The target is a TfoX/Sxy family protein from an Actinomycetes bacterium.

Target sequence: MTDEPEAYRRLVEALLASDPAVSEAQMMGMPSLKLGSKMFGGLTGGHLVLRIGRGRAGELIESGRAKPFDPSGRDRPMKDWAMFPEPDDDWLALAEEAKGQTL

Starting nanobody: QVQLVESGGGLVQPGGRLRLSCAASGFTGDILLVQWYRQSPGTERELVAAINFDDGETDYGDSVKGRFTISRDNAKTTVYLEMNSLKPEDTATYYCSAFYEFAFYWGRGTQVTVSS

In silico complex, binder last:
């Protein structure tokens, strides 16, 4: 059983219900969100990660609303991505923003 | 089925060179990160090199800086590790890993042995 926050499941259900181009994939219990074939978000280690564009990602990180997403572990964050470690009521709005920039 | 296959390992004398390849197949979306690790018996895996597909930036373990180069082909289906000035301490099984859809995938490894 995956250990996903209820906030993540709620945002996935909302996106799937509202946009037929959105799909969910899972690999080894690590869910992801795609628009067509392009991944724009997912859940890693219980944290929401979103491909939200480097300008917006930078703003969110600078303000303390998000953290850098660094899957390498070598202080080389993915510049277009941001990580959201705590479930939050605005996760759906952030996910919709990331989806809107995925074209 | 996603798959990574390493090749190019072998036996080489100290001071020699090898080029390792990591061929990726079955990946239908974006790979975000590829890494080379190595492991000798009785040790933990050690990061050798990494390349971020997001911006093309590379990184290296301290013991290989200046001697090894990670690169990718233009089709982005193969990642290379060019190893120069090889030393006996570089002897290890070399593994390729790819970060794809928030999971790491690993190849089976290729053996590099540096010995006179």

Nothing here was measured: every structure and outcome is a computed prediction.

The first step makes two substitutions in the nanobody, Asp54→Glu in CDR2 and Phe102→Leu in CDR3. Asp54 touches target Met78 and hydrogen-bonds to the Lys79 backbone, while Phe102 occupies a target pocket that includes Met39, Val49, Phe69 and Trp81. The result is a better predicted binder and becomes the template, the design that further changes build on. Glu54 forms a salt bridge with target Arg51 and a hydrogen bond with Trp81, probably thanks to its longer reach, and Leu102 keeps the pocket's core contacts. Either could explain the gain.

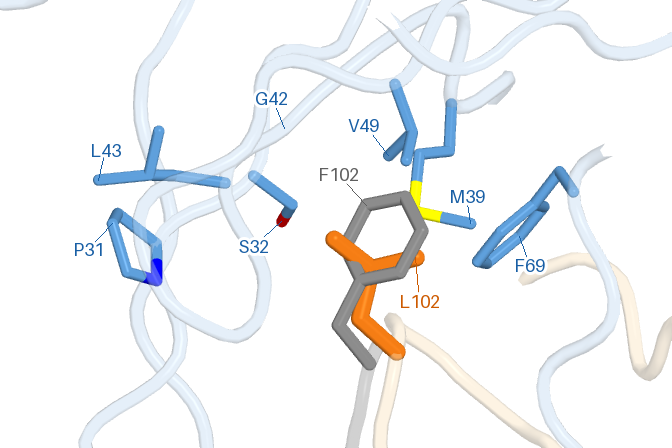
Phe102→Leu, with the old side chain in gray, the new one in orange, and target residues including Met39, Val49 and Phe69 in blue. Only one of the repeated predictions is pictured each time, with dashes for its possible hydrogen bonds; the text follows the consensus of the predictions, so the two can differ.

Next come Asp30→His and Leu33→Arg in CDR1, with Leu102→Ser in the pocket. Asp30 forms salt bridges with target Lys38 and Arg51, and Leu33 grazes target Met78. By the model, this variant is far less likely to bind. It cannot be placed reliably, plausibly because it gives up both charge pairing and a hydrophobic anchor.

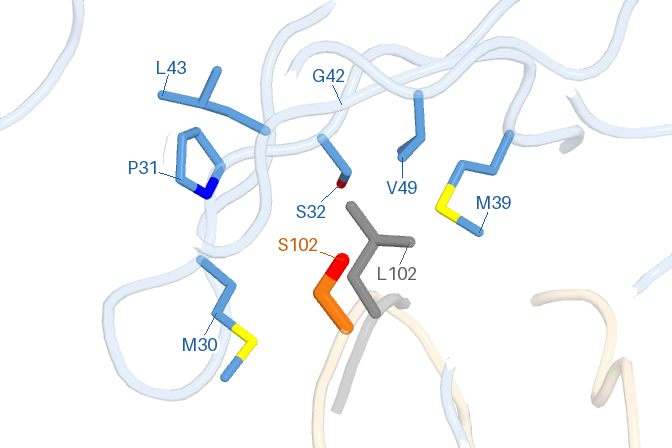
Leu102→Ser, overlaid on the template's pose, near target Met30, Met39 and Val49.

Gly29→Ala adds a methyl group where CDR1 brushes target Ser37. The modelled interaction gets weaker. Alanine makes the same faint contact, so the contacts do not explain the loss.

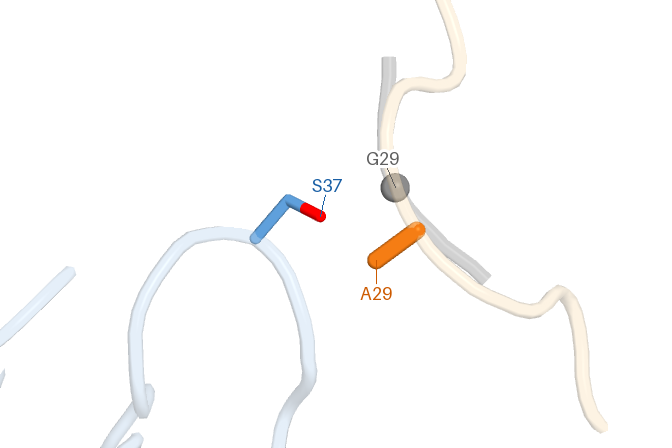
Gly29→Ala beside target Ser37.

Gln35→Ser shortens a residue that skims target Ser72, while Leu102→Met changes the pocket residue. Together they are predicted to weaken binding greatly, and no dependable complex emerges. Flexible methionine may fit less snugly than branched leucine, though losing Gln35 could also matter.

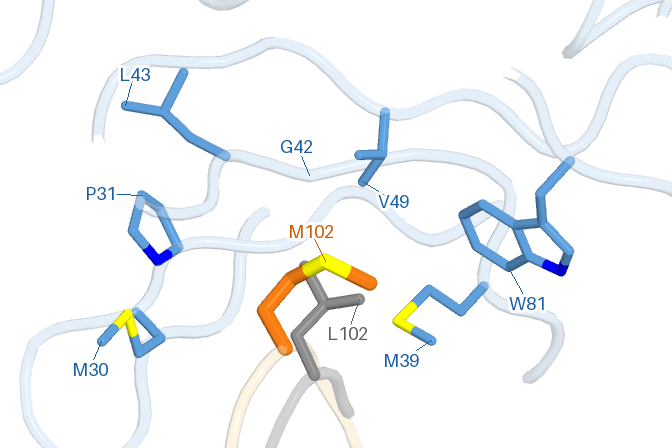
Leu102→Met among target Met39, Val49 and Trp81.

Asp30→Trp and Leu102→Val replace the partner of target Lys38 and Arg51 along with the pocket leucine. This is a much poorer predicted binder, with no settled position on the target. Tryptophan cannot form the salt bridges, and valine may be too short for the pocket.

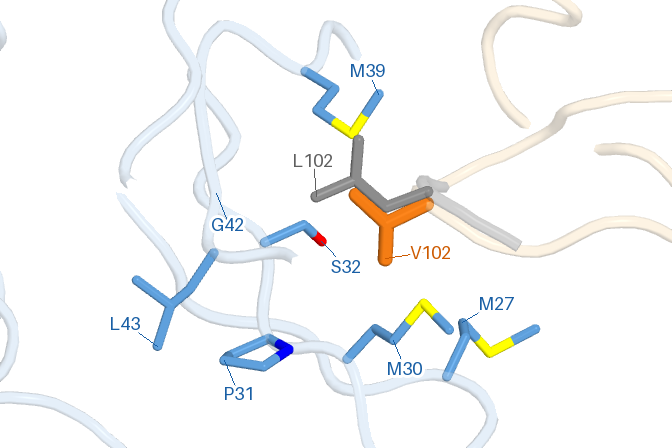
Leu102→Val, overlaid on the template's pose, near target Met30, Met39 and Gly42.

Leu102→Phe restores the original ring where leucine meets target Met39, Val49 and Phe69, leaving the nanobody's Glu54 in place. Predicted binding weakens. The ring adds contacts with target Ser32, Gly41 and Trp81, but the nanobody's framework Leu47 loses touch with target Arg74. The bulkier residue may shift how the nanobody sits. In this background, leucine is preferred even though it touches less.

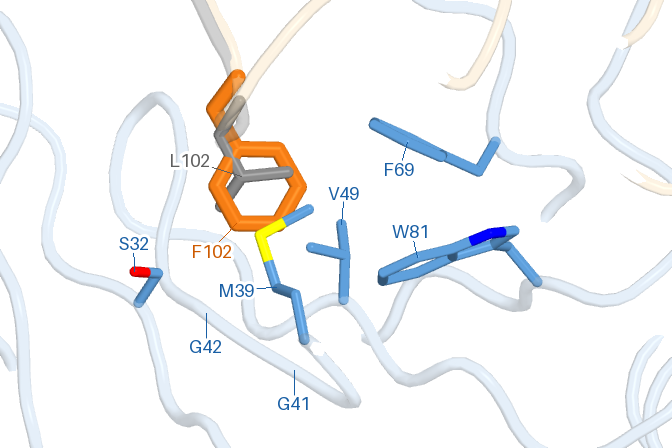
Leu102→Phe among target Ser32, Met39, Phe69 and Trp81.

Tyr105→Trp enlarges a CDR3 ring lying against target Met27 and Met28. The modelled interaction is essentially unchanged, and the template keeps tyrosine. Tryptophan meets the same methionines, so its extra surface seems to add little.

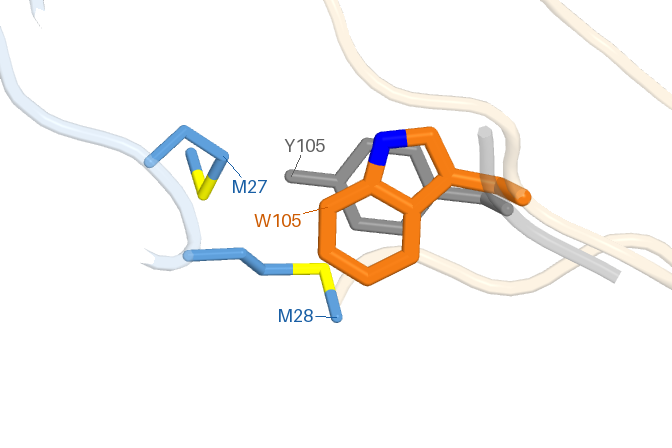
Tyr105→Trp beside target Met27 and Met28.

The next step combines Glu54→Asp, Tyr100→Lys and Phe104→Tyr. Glu54 bonds with target Arg51 and Trp81, while in CDR3, Tyr100 grazes target Met27 and Phe104 rests on target Pro71 and Ser72. Binding becomes much less likely, by the model, which finds no convincing arrangement. The shorter acid may fall short of its partners, and the added polarity in CDR3 may suit its greasy neighbors poorly.

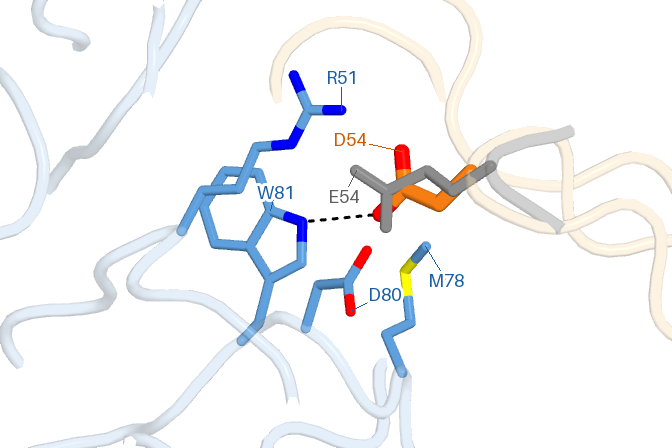
Glu54→Asp near target Arg51, Asp80 and Trp81.

Asp30→His now appears alone, replacing the acid paired with target Lys38 and Arg51. It makes a poorer predicted binder. Histidine merely brushes target Ser37, and the lost salt bridges are the likely cause. The drop is smaller than when Leu33→Arg and Leu102→Ser came with it, suggesting that at least one of those did harm too.

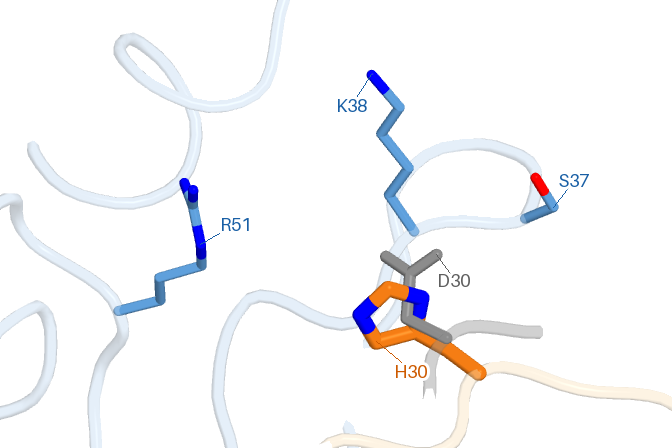
Asp30→His near target Ser37, Lys38 and Arg51.

Asp30→Lys reverses the charge facing those same basic residues, and Phe99→Leu removes a CDR3 ring from target Phe69 and Pro71. The modelled interaction gets far weaker, leaving the binding geometry uncertain. Charge repulsion is a likely contributor, perhaps compounded by lost aromatic packing.

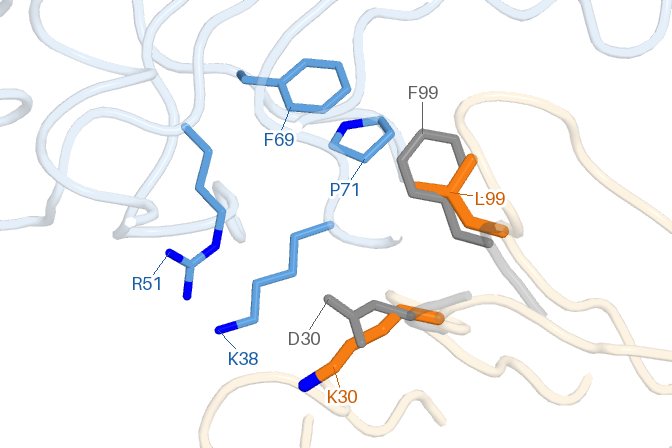
Phe99→Leu and Asp30→Lys with target Phe69, Pro71, Lys38 and Arg51.

Glu57→Tyr changes a CDR2 acid that pairs with target Lys79 in the starting design, and Leu102→Trp replaces the pocket leucine. The pair is predicted to weaken binding sharply. There is no trustworthy placement to inspect, but tryptophan may overfill a pocket that already prefers leucine to phenylalanine.

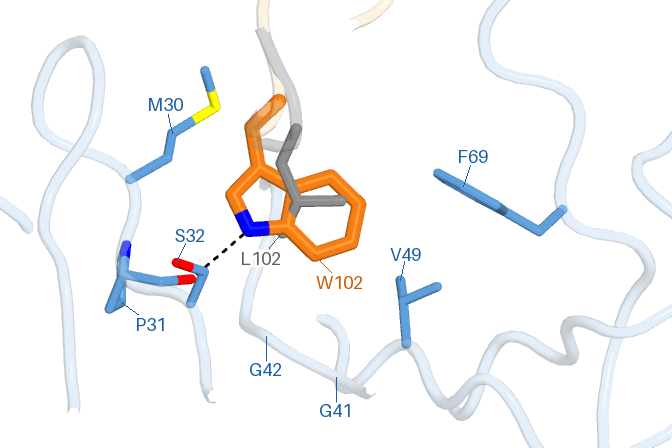
Leu102→Trp among target Met30, Val49 and Phe69.

Asp30→Glu lengthens the acid facing target Lys38 and Arg51 by one carbon. The modelled interaction gets stronger, and this becomes the template. Glu30 retains the salt bridges, lies against target Lys38 and gains a hydrogen bond to the target's Met39 backbone. The extra reach apparently lets the same charge sit more favorably.

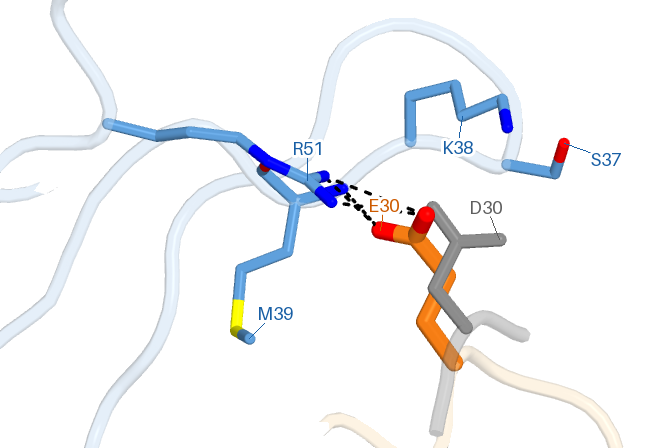
Asp30→Glu with target Lys38, Met39 and Arg51.

Gln35→Tyr, Glu54→Asn and Tyr105→Leu follow. Gln35 skims target Ser72, Glu54 engages target Arg51, Met78 and Trp81, and Tyr105 leans on target Met28. The outcome is a far poorer predicted binder. Tyr35 hydrogen-bonds to the target's Ser72 backbone, Asn54 bonds to target Asp80, and Leu105 meets target Met27. These new contacts may not repay the loss of Glu54's interactions, although no substitution is isolated here.

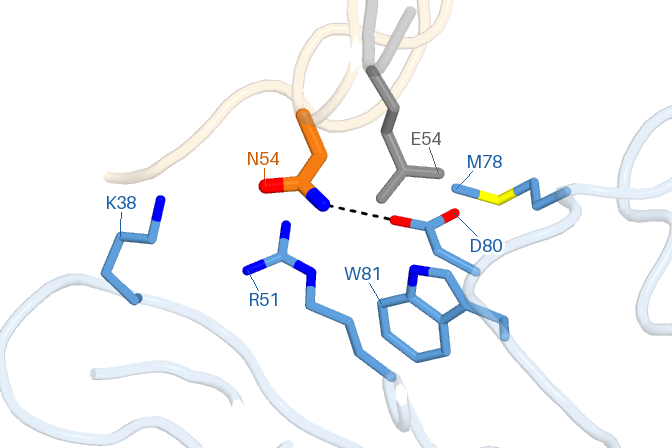
Glu54→Asn near target Arg51, Asp80 and Trp81.

Leu32→Ser, Glu101→Val and Leu102→Tyr span CDR1 and CDR3. Leu32 sits against target Met39 and Trp81, Glu101 touches target Met27 and pairs with Lys34, and Leu102 fills the pocket. The model makes this design much less likely to bind and cannot position it with confidence. Serine probably sacrifices hydrophobic contact, while tyrosine may crowd the pocket and bury a hydroxyl.

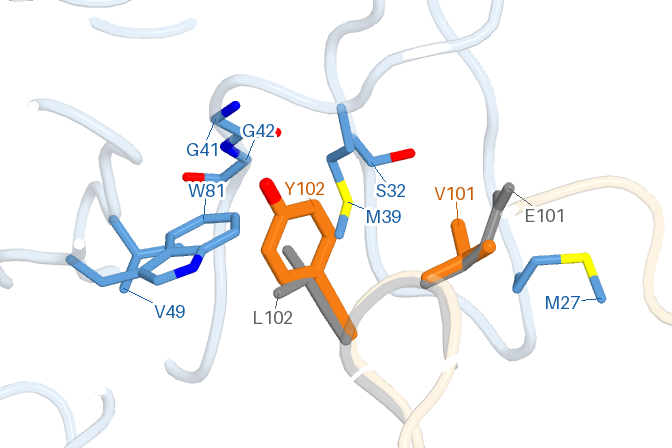
Leu102→Tyr and Glu101→Val, overlaid on the template's pose, near target Met27, Met39 and Trp81.

In CDR2, Glu54→Lys and Asp59→Glu alter the acids paired with target Arg51 and Arg76, respectively. Predicted binding weakens steeply, and no clear docking emerges. Lysine is probably repelled by Arg51, even with the target's acidic Asp80 nearby. The effect of lengthening Asp59 cannot be separated out.

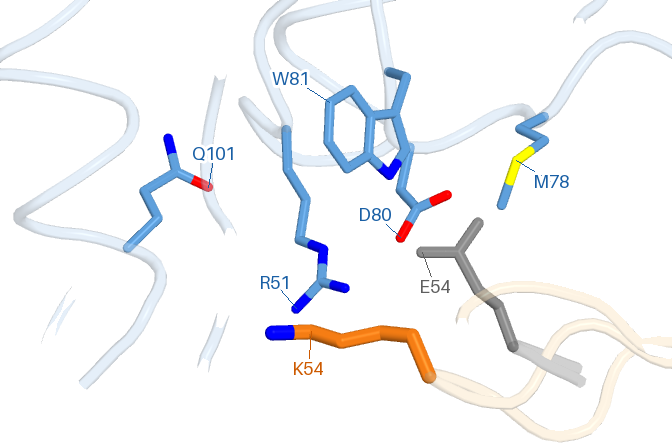
Glu54→Lys near target Arg51, Met78, Asp80 and Trp81.

Phe104→Trp and Tyr105→Phe exchange CDR3 rings, the first resting on target Pro71 and Ser72 and the second on target Met28. The variant is more likely to bind, by the model, and both substitutions enter the template. Trp104 lies against target Pro71, while Phe105 touches both Met27 and Met28 of the target. A broader ring on the proline or a less polar one by the methionines could be responsible.

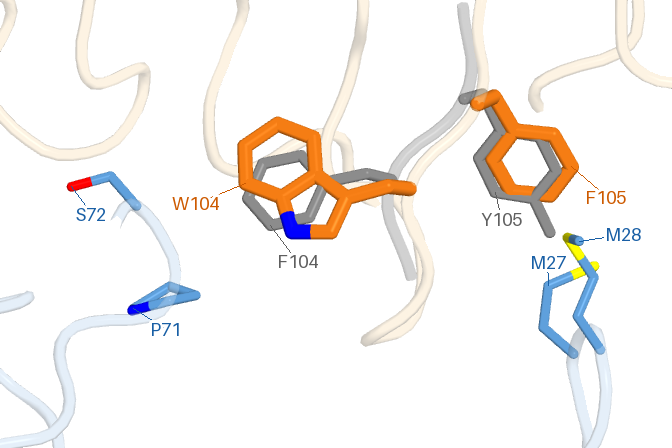
Phe104→Trp and Tyr105→Phe with target Met27, Met28, Pro71 and Ser72.

Thr58→Ile, Glu101→Leu and Ala103→Val each add hydrophobic character. Thr58 in CDR2 has no lasting target contact, Glu101 meets target Met27 and Lys34, and Ala103 touches target Met27 and Met28. The combination is predicted to strengthen binding and is kept. Leu101 stays on target Met27 without the Lys34 salt bridge, Val103 additionally reaches target Met30, and Ile58 still makes no steady contact. Better coverage of these methionines may outweigh losing both that bridge and Glu54's contact with target Met78.

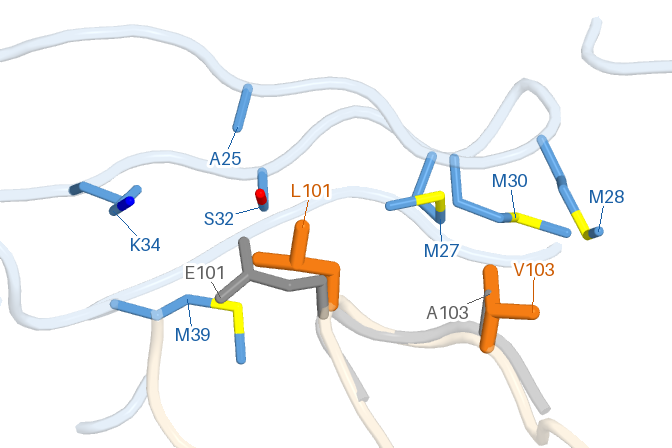
Glu101→Leu and Ala103→Val with target Met27, Met28, Met30 and Lys34.

That design is the best overall, a far better predicted binder than the start, with a confidently modelled interface. It carries Asp30→Glu, Asp54→Glu, Thr58→Ile, Glu101→Leu, Phe102→Leu, Ala103→Val, Phe104→Trp and Tyr105→Phe.

Final nanobody: QVQLVESGGGLVQPGGRLRLSCAASGFTGEILLVQWYRQSPGTERELVAAINFEDGEIDYGDSVKGRFTISRDNAKTTVYLEMNSLKPEDTATYYCSAFYLLVWFWGRGTQVTVSS

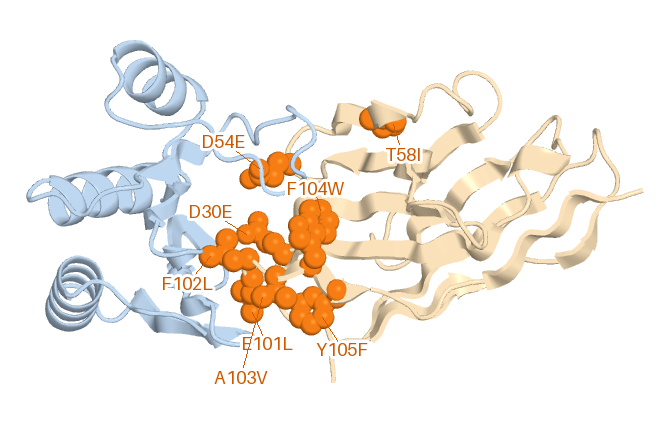
The final complex, with the target in pale blue, the nanobody in pale orange, and side chains that differ from the start as orange spheres.

The predictions favor a binder that brings acids to this target's basic residues and well-sized hydrophobic groups to its greasy ones. Glutamate at binder position 30 suits target Lys38 and Arg51. Glutamate at 54 also reaches Arg51, though it only ever changes alongside other residues. At binder position 102, leucine beats phenylalanine directly, and every combination carrying another replacement fares much worse.

Around that anchor, the favored design places aromatic residues 99 and 104 against target Pro71, and nonpolar residues 101, 103 and 105 over the patch formed by target Met27, Met28 and Met30. The predictions argue against removing or reversing the negative charge at binder positions 30 and 54, putting a bulky or polar residue at 102, or replacing Gly29 with alanine.